# Substitution by substitution: an antibody against an Enterococcus protein

A glutamate on one of the target's helices offers its negative charge to an approaching antibody. The surrounding site mixes other charged side chains with nonpolar patches of valine, isoleucine and proline. The target is an Enterococcus protein containing a putative pyridoxamine 5'-phosphate oxidase domain, and the binder is an antibody Fv.

Target sequence: MNTYETMHKLIQISQTFLISTIDVRGFPTTIVVSPPLQRDGIQMMTFYLNGNGESVENIIRDGKGSVCCYREKSYQSLSLKGKFSIRPFSEEDRALLNQYQLKLDHEEPVTVVFETMIAKVHAEGRTVNLVL

Starting Fv: VH: DVQLQESGPSLVKPSQTLSLTCSVTGDSVTRNSWSWIRKFPGNRLEYMGYVTSKGDTLYNPSLKSRISITRDTSKNQYYLDLNSVTTEDTATYYCANLTLKYWGQGTLVTVSA VL: DIVLTQSPATLSVTPGNSVSLSCRASQSVLYNLHWYQQKSHESPRLLIKFAVVRISGIPSRFSGSGSGTDFTLSINSVETEDFGMYFCQQRHLGSYTFGGGTKLEIK

Modelled complex:
């Protein structure tokens, strides 16, 4: 299985994702989020967030960040470095929410877009870095 | 349900420190980020800065040598101190949350000898 | 600093007519552009967030459009309570600036 297939599969099966943003002091803020609403391979993915949250405040100030997911059973992980941005939460985005996200019912929902610049995948005891 | 109210002097002499209080009800000063904004004569608005829920601050660079934003969690208040004021600091001062959805009613501060 | 230029500075309109207010940013702010109304002796009132999202309780005659550098606030069929100042505001890359405002007044 090639590196891109491994990354795609790992994203596809992951139930939780970690996203990290940069706070006002330059430290990472990491939160656990649901899987992406939409994606284009590993190049771009969107997330459902609370617009009143610290992560959105951080993204507006500095879009640099990361997205991570892993599978403990197979000792696989994916770490993406790139840029976040904010766009309006649409009716199309709302139609893609899962049952848990519907129960969250964020008062100030936003769609967070992540564009990948560097991917790092660990699988089968090896680590591969890709620049996109 | 969130309410903000400015208080402080309406007249300050040049070279003194302008000090204002914002009282917050319906939310905690440690739960959100809180801002100060001012409106000059002639309807020009200037964002002055904010304090985060964790107490960190970010200031407008044009003011950073003169401005301080602090808070008192026991009183559920946050404060603006603006040092070395001149007549050009005459404005209506507002407190607001970070996203500028909730605003105080504003307080006019005149800097005059 | 990201400069927001609002035009026109003053807009005279007869109630019932529609108007558009312009805000241009000196560089892209993506969707991080917000619109406020301020009537005499009142605090600013948030109308539109993220360029296009109308705030709950704001009449449907208000709408926002645009992204990047060019933004528009539209008021369809202006009512007498709509007269006052309108400001755009951006919060992009740690920069927080307001436009100079557009005064909407009765013709």
């Amino acid at each position: 299985m090639n590196t891109y297939e491994t990354m795609h599969k790992l994203i596809q099966i992951s139930q939780t994702f970690l996203i990290s943003t940069i706070d006002v002091r330059g430290f990472p803020t990491t939160i656990v989020v649901s899987p992406p609403l939409q994606r284009d391979g590993i190049q771009m993915m969107t997330f459902y967030l609370n617009g009143n949250g610290e992560s959105v405040e951080n993204i507006i100030r500095d879009g640099k960040g990361s997205v991570c997911c892993y599978r403990e059973k197979s000792y696989q992980s994916l770490s993406l470095k790139g840029k976040f941005s904010i766009r309006p939460f649409s009716e199309e985005d709302r139609a893609l929410l899962n049952q848990y996200q519907l129960k969250l019912d964020h008062e100030e929902p936003v769609t967070v877009v992540f564009e990948t610049m560097i991917a790092k995948v660990h699988a089968e005891g090896r680590t591969v870095n890709l620049v996109l | 349900d969130v309410q903000l109210q400015e208080s402080g002097p309406s007249l300050v002499k040049p070279s003194q420190t302008l000090s204002l209080t914002c009282s917050v009800t319906g939310d905690s000063v440690t739960r959100n980020s809180w801002s100060w904004i001012r409106k000059f004569p002639g309807n020009r608005l200037e964002y002055m800065g904010y304090v985060t829920s964790k107490g960190d601050t970010l200031y407008n660079p044009s003011l950073k040598s003169r401005i301080s934003i602090t808070r008192d969690t026991s009183k559920n208040q946050y404060y603006l101190d603006l040092n070395s004021v001149t007549t050009e600091d005459t404005a209506t001062y507002y407190c607001a949350n970070l996203t500028l959805k909730y605003w105080g009613q504003g307080t006019l501060v005149t800097v005059s000898a | 600093d990201i400069v927001l230029t609002q035009s026109p500075a003053t807009l005279s309109v007869t109630p019932g007519n529609s108007v558009s207010l312009s805000c241009r940013a000196s560089q892209s702010v993506l969707y991080n552009l917000h619109w406020y109304q301020q009537k005499s002796h009142e605090s600013p009132r948030l109308l539109i967030k993220f360029a296009v999202v109308r705030i709950s309780g704001i009449p449907s005659r208000f709408s926002g459009s645009g992204s990047g550098t060019d933004f528009t606030l539209s008021i369809n069929s202006v009512e007498t309570e709509d007269f006052g100042m309108y400001f755009c505001q951006q919060r992009h890359l740690g920069s927080y600036t307001f436009g100079g405002g557009t005064k909407l007044e009765i013709k």

Every structure and change in binding described here is computed, not measured. Numbering runs sequentially along each chain.

That glutamate is Glu57. At the start, VH meets it and target Val24, Arg25, Glu54 and Arg61, while VL covers target Ile60, Ile86 through Pro88, and Val110. Both chains reach target Glu108. Each step modifies the parent, the best design so far, and only improvements are carried forward.

## 1. VH S53R

Ser53, in CDR-H2, has no lasting contact with the target. S53R is predicted to favor binding, and the variant becomes the parent.

Arg53 forms a salt bridge with target Glu57 and a hydrogen bond to the backbone of target Asn52. Its long, positive side chain probably reaches acidic surface that serine cannot.

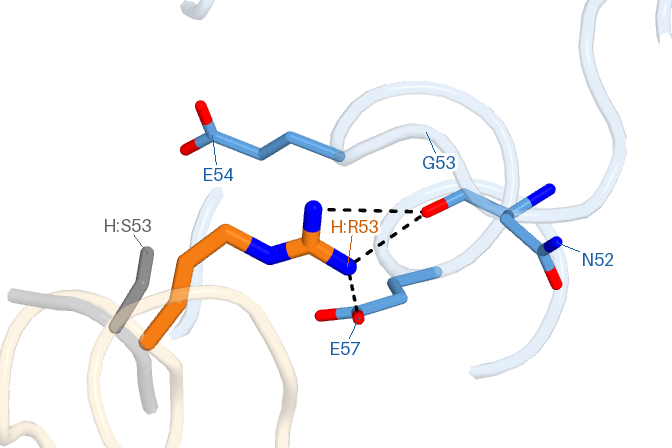
VH S53R near target Asn52, Glu54 and Glu57, with the old side chain gray, the new one orange and target residues blue. These views use one predicted model apiece and draw its polar contacts as dashes; only those that persist from model to model count as bonds in the text.

## 2. VH S33P

Ser33, in CDR-H1, hydrogen-bonds to target Glu57. Variant S33P is predicted to lower affinity sharply.

The Fv can no longer be placed reliably on the target. Proline lacks a hydroxyl and constrains the backbone, either of which could be responsible.

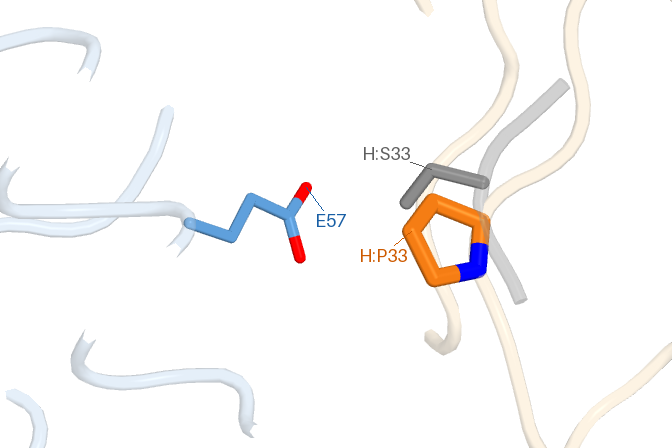
VH S33P beside target Glu57.

## 3. VL V53I

Val53, in CDR-L2, rests against target Pro88. The computed effect of V53I on binding is detrimental.

Isoleucine keeps that contact but adds no partner. Its extra carbon may fit less comfortably, though the contacts do not explain the loss.

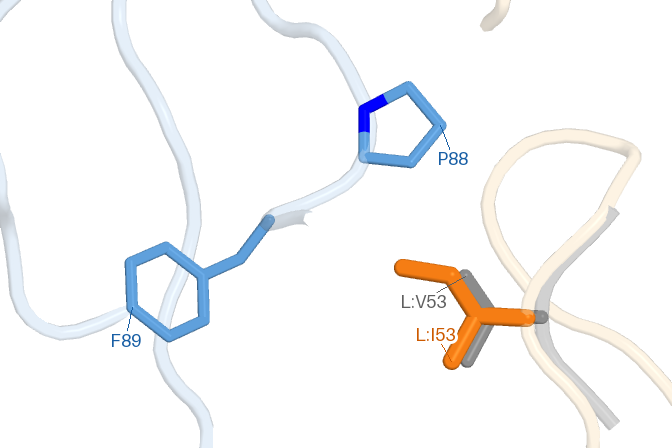
VL V53I with target Pro88 and Phe89.

## 4. VL Y31H

Tyr31, in CDR-L1, lies against target Arg87 and Pro88. With Y31H included, the binder is expected to track the parent closely.

Histidine holds on to Pro88 and gives up Arg87, suggesting that a smaller ring against the proline is enough. With no gain, tyrosine stays.

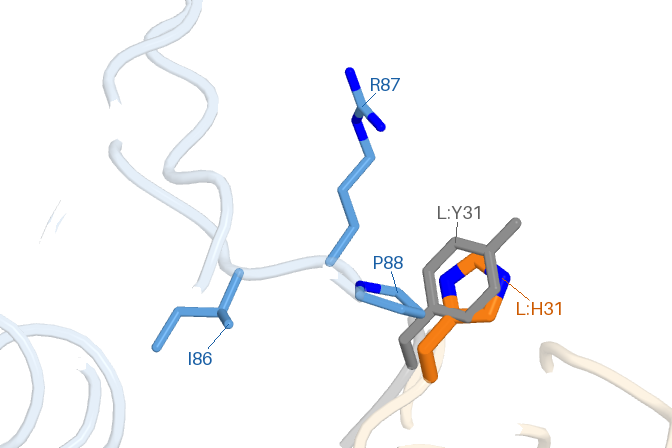
VL Y31H alongside target Ile86, Arg87 and Pro88.

## 5. VL G94E

In the parent, Gly94 of CDR-L3 makes backbone-to-backbone hydrogen bonds with target Ile60 and Arg61. One would expect the G94E variant to bind much more weakly.

No dependable binding arrangement emerges. Although Arg61 offers an opposite charge, such a close backbone approach may require glycine's small size or flexibility.

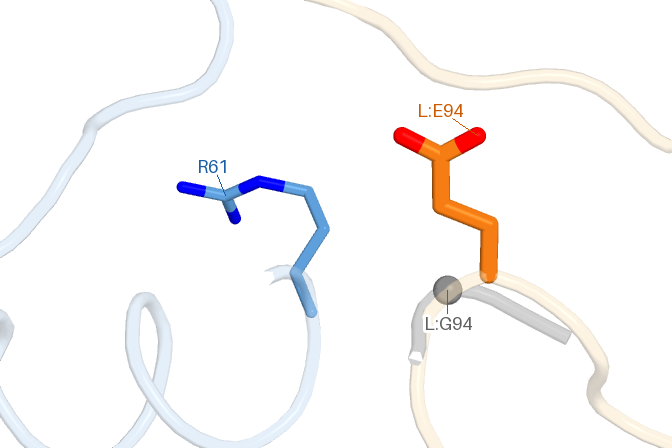
VL G94E near target Arg61.

## 6. VH L98R

Leu98, in CDR-H3, sits against target Glu57. L98R is predicted to disfavor binding.

Arginine retains the contact and even adds a salt bridge to Glu57. But VH Ser33 and Arg53 already engage that carboxylate, so a further partner may not repay the cost of shedding water and crowding positive charges.

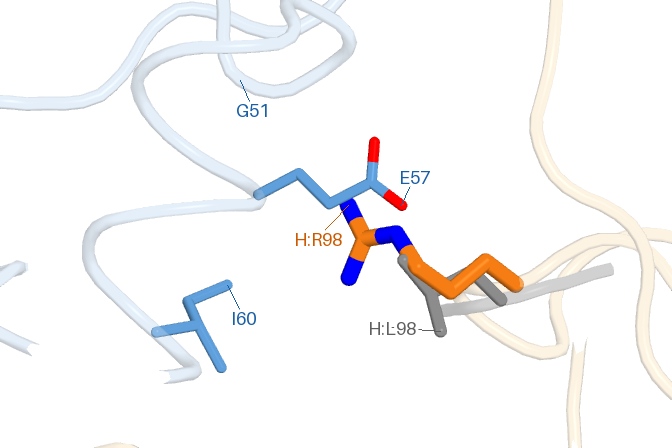
VH L98R with target Gly51, Glu57 and Ile60.

## 7. VH T57V + VL K49H + VL R91H + VL H92F

VH Thr57 grazes target Val24, and the VL framework residue Lys49 forms a salt bridge with target Glu108. In CDR-L3, Arg91 and His92 lightly touch target Ile60. The variant is modelled as strongly affinity-lowering.

Its position on the target becomes uncertain. Mostly neutral histidine is a poor stand-in for lysine in a salt bridge, but these four simultaneous changes leave the cause unresolved.

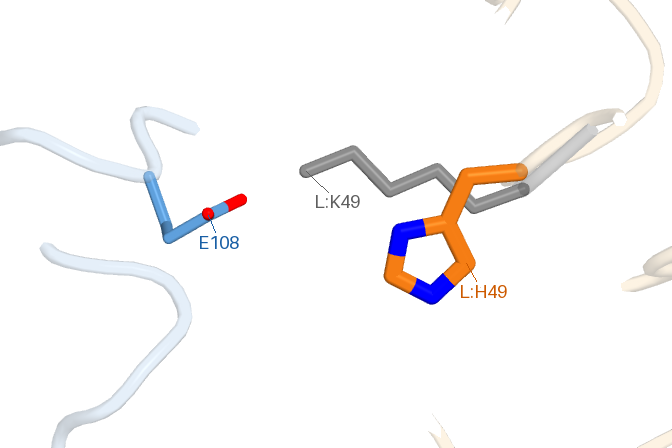
VL K49H near target Glu108, with the variant laid onto the parent's pose.

## 8. VH S33G

This step returns to Ser33 and its hydrogen bond with target Glu57. The predicted effect of S33G is severely detrimental.

Again there is no trustworthy model of the complex. Glycine loosens a backbone and proline stiffens it, yet both remove the hydroxyl, which points to the hydrogen bond as the important feature.

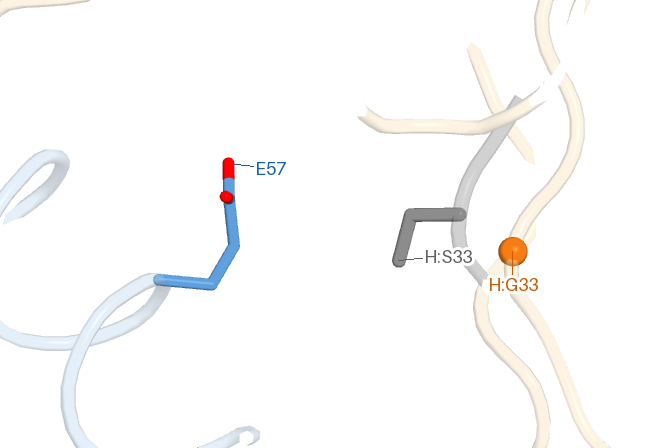
VH S33G beside target Glu57.

## 9. VH T99S

Thr99, in CDR-H3, does not consistently reach the target. With T99S, the binder is expected to outbind the parent, and the substitution is kept.

Serine makes no regular contact either, so the contacts cannot explain the gain. Removing a methyl group might help the loop settle between neighbors VH Leu98 and Lys101, which do meet the target.

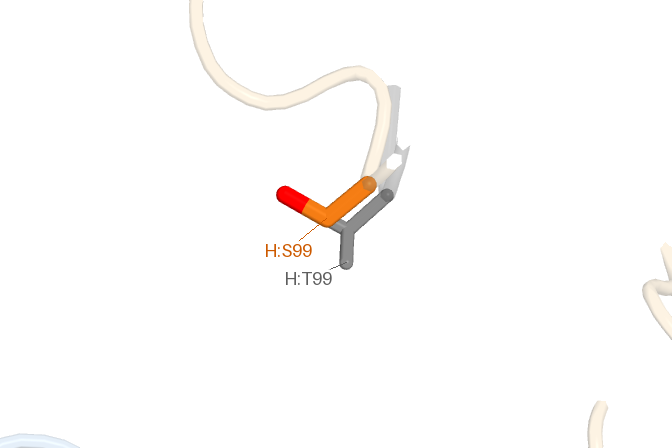
VH T99S, with no target residue close enough to draw.

## 10. VH T52I

Thr52, in CDR-H2, nestles against target Val24. One would expect the T52I variant to bind far more weakly.

The docking becomes unreliable. Isoleucine seems a natural partner for valine, but it is larger than threonine and lacks the hydroxyl, so it may crowd the site or unsettle the loop.

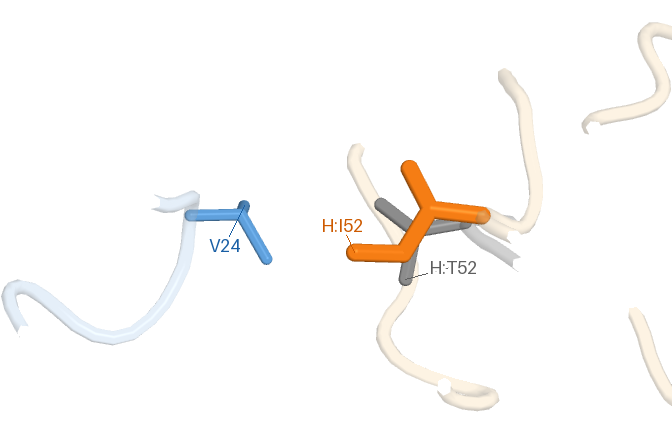
VH T52I next to target Val24.

## 11. VL H92F

His92, in CDR-L3, only brushes target Ile60. On its own, H92F is predicted to disfavor binding strongly.

Phenylalanine makes the same marginal contact, leaving the drop unexplained. Swapping a polar ring for a larger, nonpolar one may disturb this parent's loop.

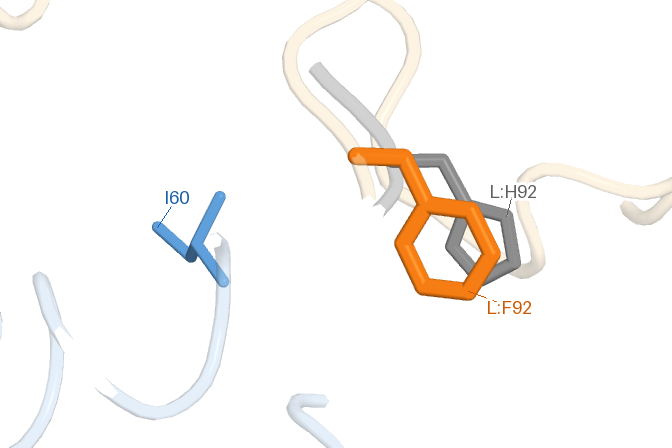
VL H92F near target Ile60.

## 12. VH R31K + VL L30E + VL H92F + VL Y96L

VL Leu30, in CDR-L1, grazes target Ser85, and VL His92 grazes target Ile60. VH Arg31 and VL Tyr96 have no persistent target partners. The variant is predicted to be strongly affinity-enhancing, and all four substitutions enter the parent.

VL Glu30 forms a salt bridge with target Lys83, while Phe92 still only brushes Ile60 and the other two gain no contacts. The charge pair is a plausible contributor, but it is never tested alone. Since H92F fares badly by itself, its effect may depend on its companions, perhaps the smaller Leu96 in the same loop.

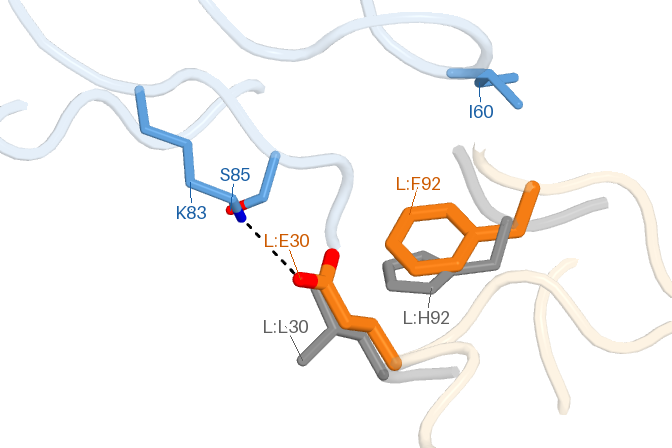
VL L30E and VL H92F with target Ile60, Lys83 and Ser85.

## 13. VL F92G

Phe92 now sits at the fringe of target Ile60. The computed effect of F92G is highly detrimental.

Glycine keeps a faint contact there, but on the other chain VH Leu58 loses touch with target Val24. This suggests that a ring at VL position 92 supports the wider interface, with the suitable ring depending on its surroundings.

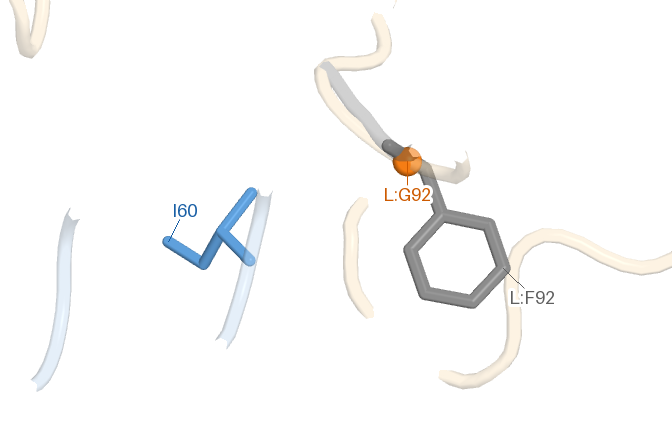
VL F92G near target Ile60.

## 14. VH L58F

Leu58, in CDR-H2, starts out against target Arg61 but leans on target Val24 in the current parent. With L58F, the binder is expected to underperform the parent.

Phenylalanine finds no stable partner, and VH Arg53 loses its contact with target Glu54. The rigid ring probably fits poorly and shifts the loop.

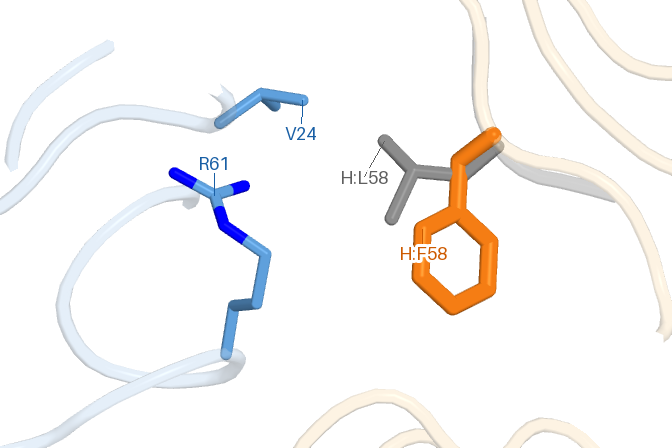
VH L58F with target Val24 and Arg61.

## 15. VH L58V + VL E30D + VL Y31L + VL L93E

VH Leu58 touches target Val24. In VL, Glu30 pairs with target Lys83, Tyr31 covers target Arg87 and Pro88, and Leu93 makes a backbone hydrogen bond with target Ile60. One would expect this variant to bind much more weakly.

VH Val58 keeps Val24, while VL Leu31 retains only Pro88. VL Asp30 pairs with Arg87 instead, and VL Glu93 takes Lys83, leaving the Ile60 backbone bond to VL Gly94. Target Pro88 trades VL Val52 for VL Phe50, and VH Arg53 loses target Glu54. The reshuffling apparently outweighs the extra salt bridge, though no single substitution can be blamed.

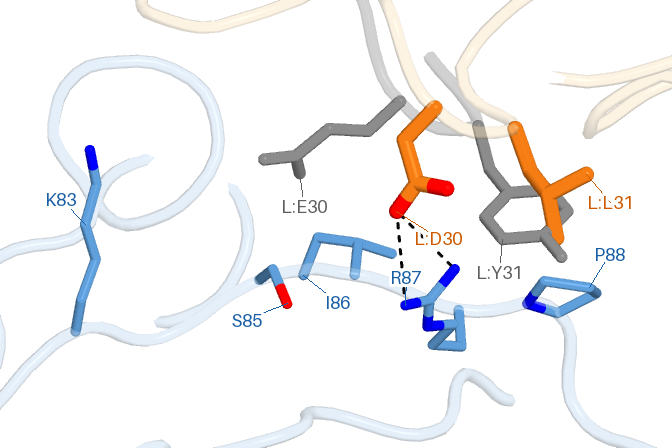
VL Y31L and VL E30D along target Lys83, Ser85, Ile86, Arg87 and Pro88.

## 16. VH L58S

The parent's Leu58 makes a nonpolar contact with target Val24. L58S is predicted to disfavor binding heavily.

Serine, short and polar, loses that contact. Together with the phenylalanine result, this suggests a need for a medium-sized aliphatic side chain.

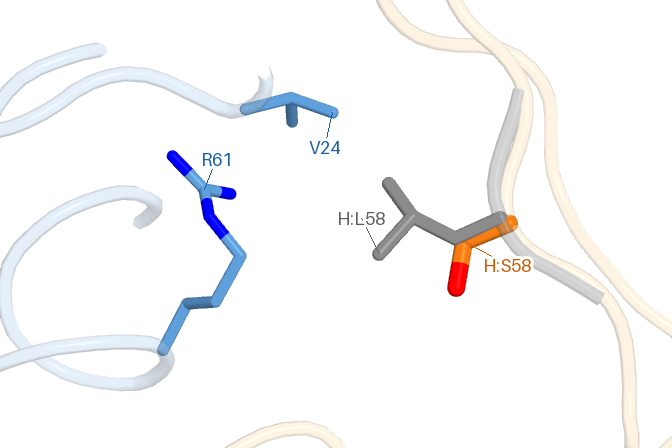
VH L58S with target Val24 and Arg61.

## 17. VL V52F

Val52, in CDR-L2, presses against target Pro88. Variant V52F is modelled as greatly lowering affinity.

Phenylalanine still touches Pro88, so the contacts offer no explanation. As at neighboring VL position 53, there may be little room for extra bulk.

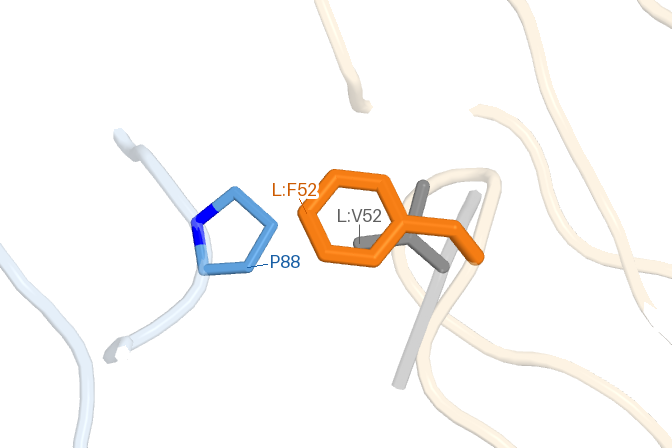
VL V52F against target Pro88.

## What this target wants

The best design comes from step 12 and carries VH R31K + S53R + T99S and VL L30E + H92F + Y96L. Its interface is modelled with confidence, and its predicted binding is far better than the starting Fv's.

Final Fv: VH: DVQLQESGPSLVKPSQTLSLTCSVTGDSVTKNSWSWIRKFPGNRLEYMGYVTRKGDTLYNPSLKSRISITRDTSKNQYYLDLNSVTTEDTATYYCANLSLKYWGQGTLVTVSA VL: DIVLTQSPATLSVTPGNSVSLSCRASQSVEYNLHWYQQKSHESPRLLIKFAVVRISGIPSRFSGSGSGTDFTLSINSVETEDFGMYFCQQRFLGSLTFGGGTKLEIK

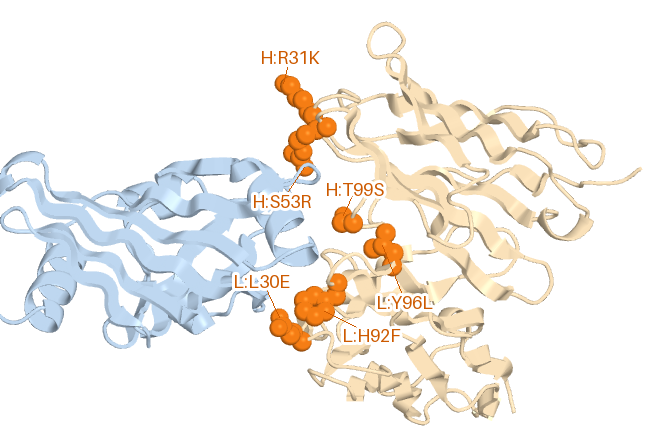
The final complex, with the target pale blue, the binder pale orange and side chains that differ from the start as orange spheres.

Around target Glu57, the predictions favor a hydroxyl at VH 33, arginine at VH 53 and leucine at VH 98. Complementary charges surround this center. VH Lys54 pairs with target Asp23 and Glu54, VH Asp56 with target Arg25, VH Lys101 and VL Lys49 with target Glu108, and VL Glu30 with target Lys83, although none of these pairs is tested in isolation.

At the nonpolar patches, the predictions favor a close fit. Target Val24 suits VH Leu58, with threonine kept at VH 52. Target Pro88 suits valines at VL 52 and 53 and a ring at VL 31. VL Phe50 covers target Ile86 and Val110, while VL Arg91 and the backbone of VL Leu93 meet target Ile60. The favored loops also have serine at VH 99, glycine at VL 94 and a ring at VL 92, where phenylalanine succeeds only alongside the other step 12 substitutions.

The predictions argue against removing the VH Ser33 hydroxyl, enlarging side chains against target Val24 or Pro88, and crowding another arginine onto target Glu57.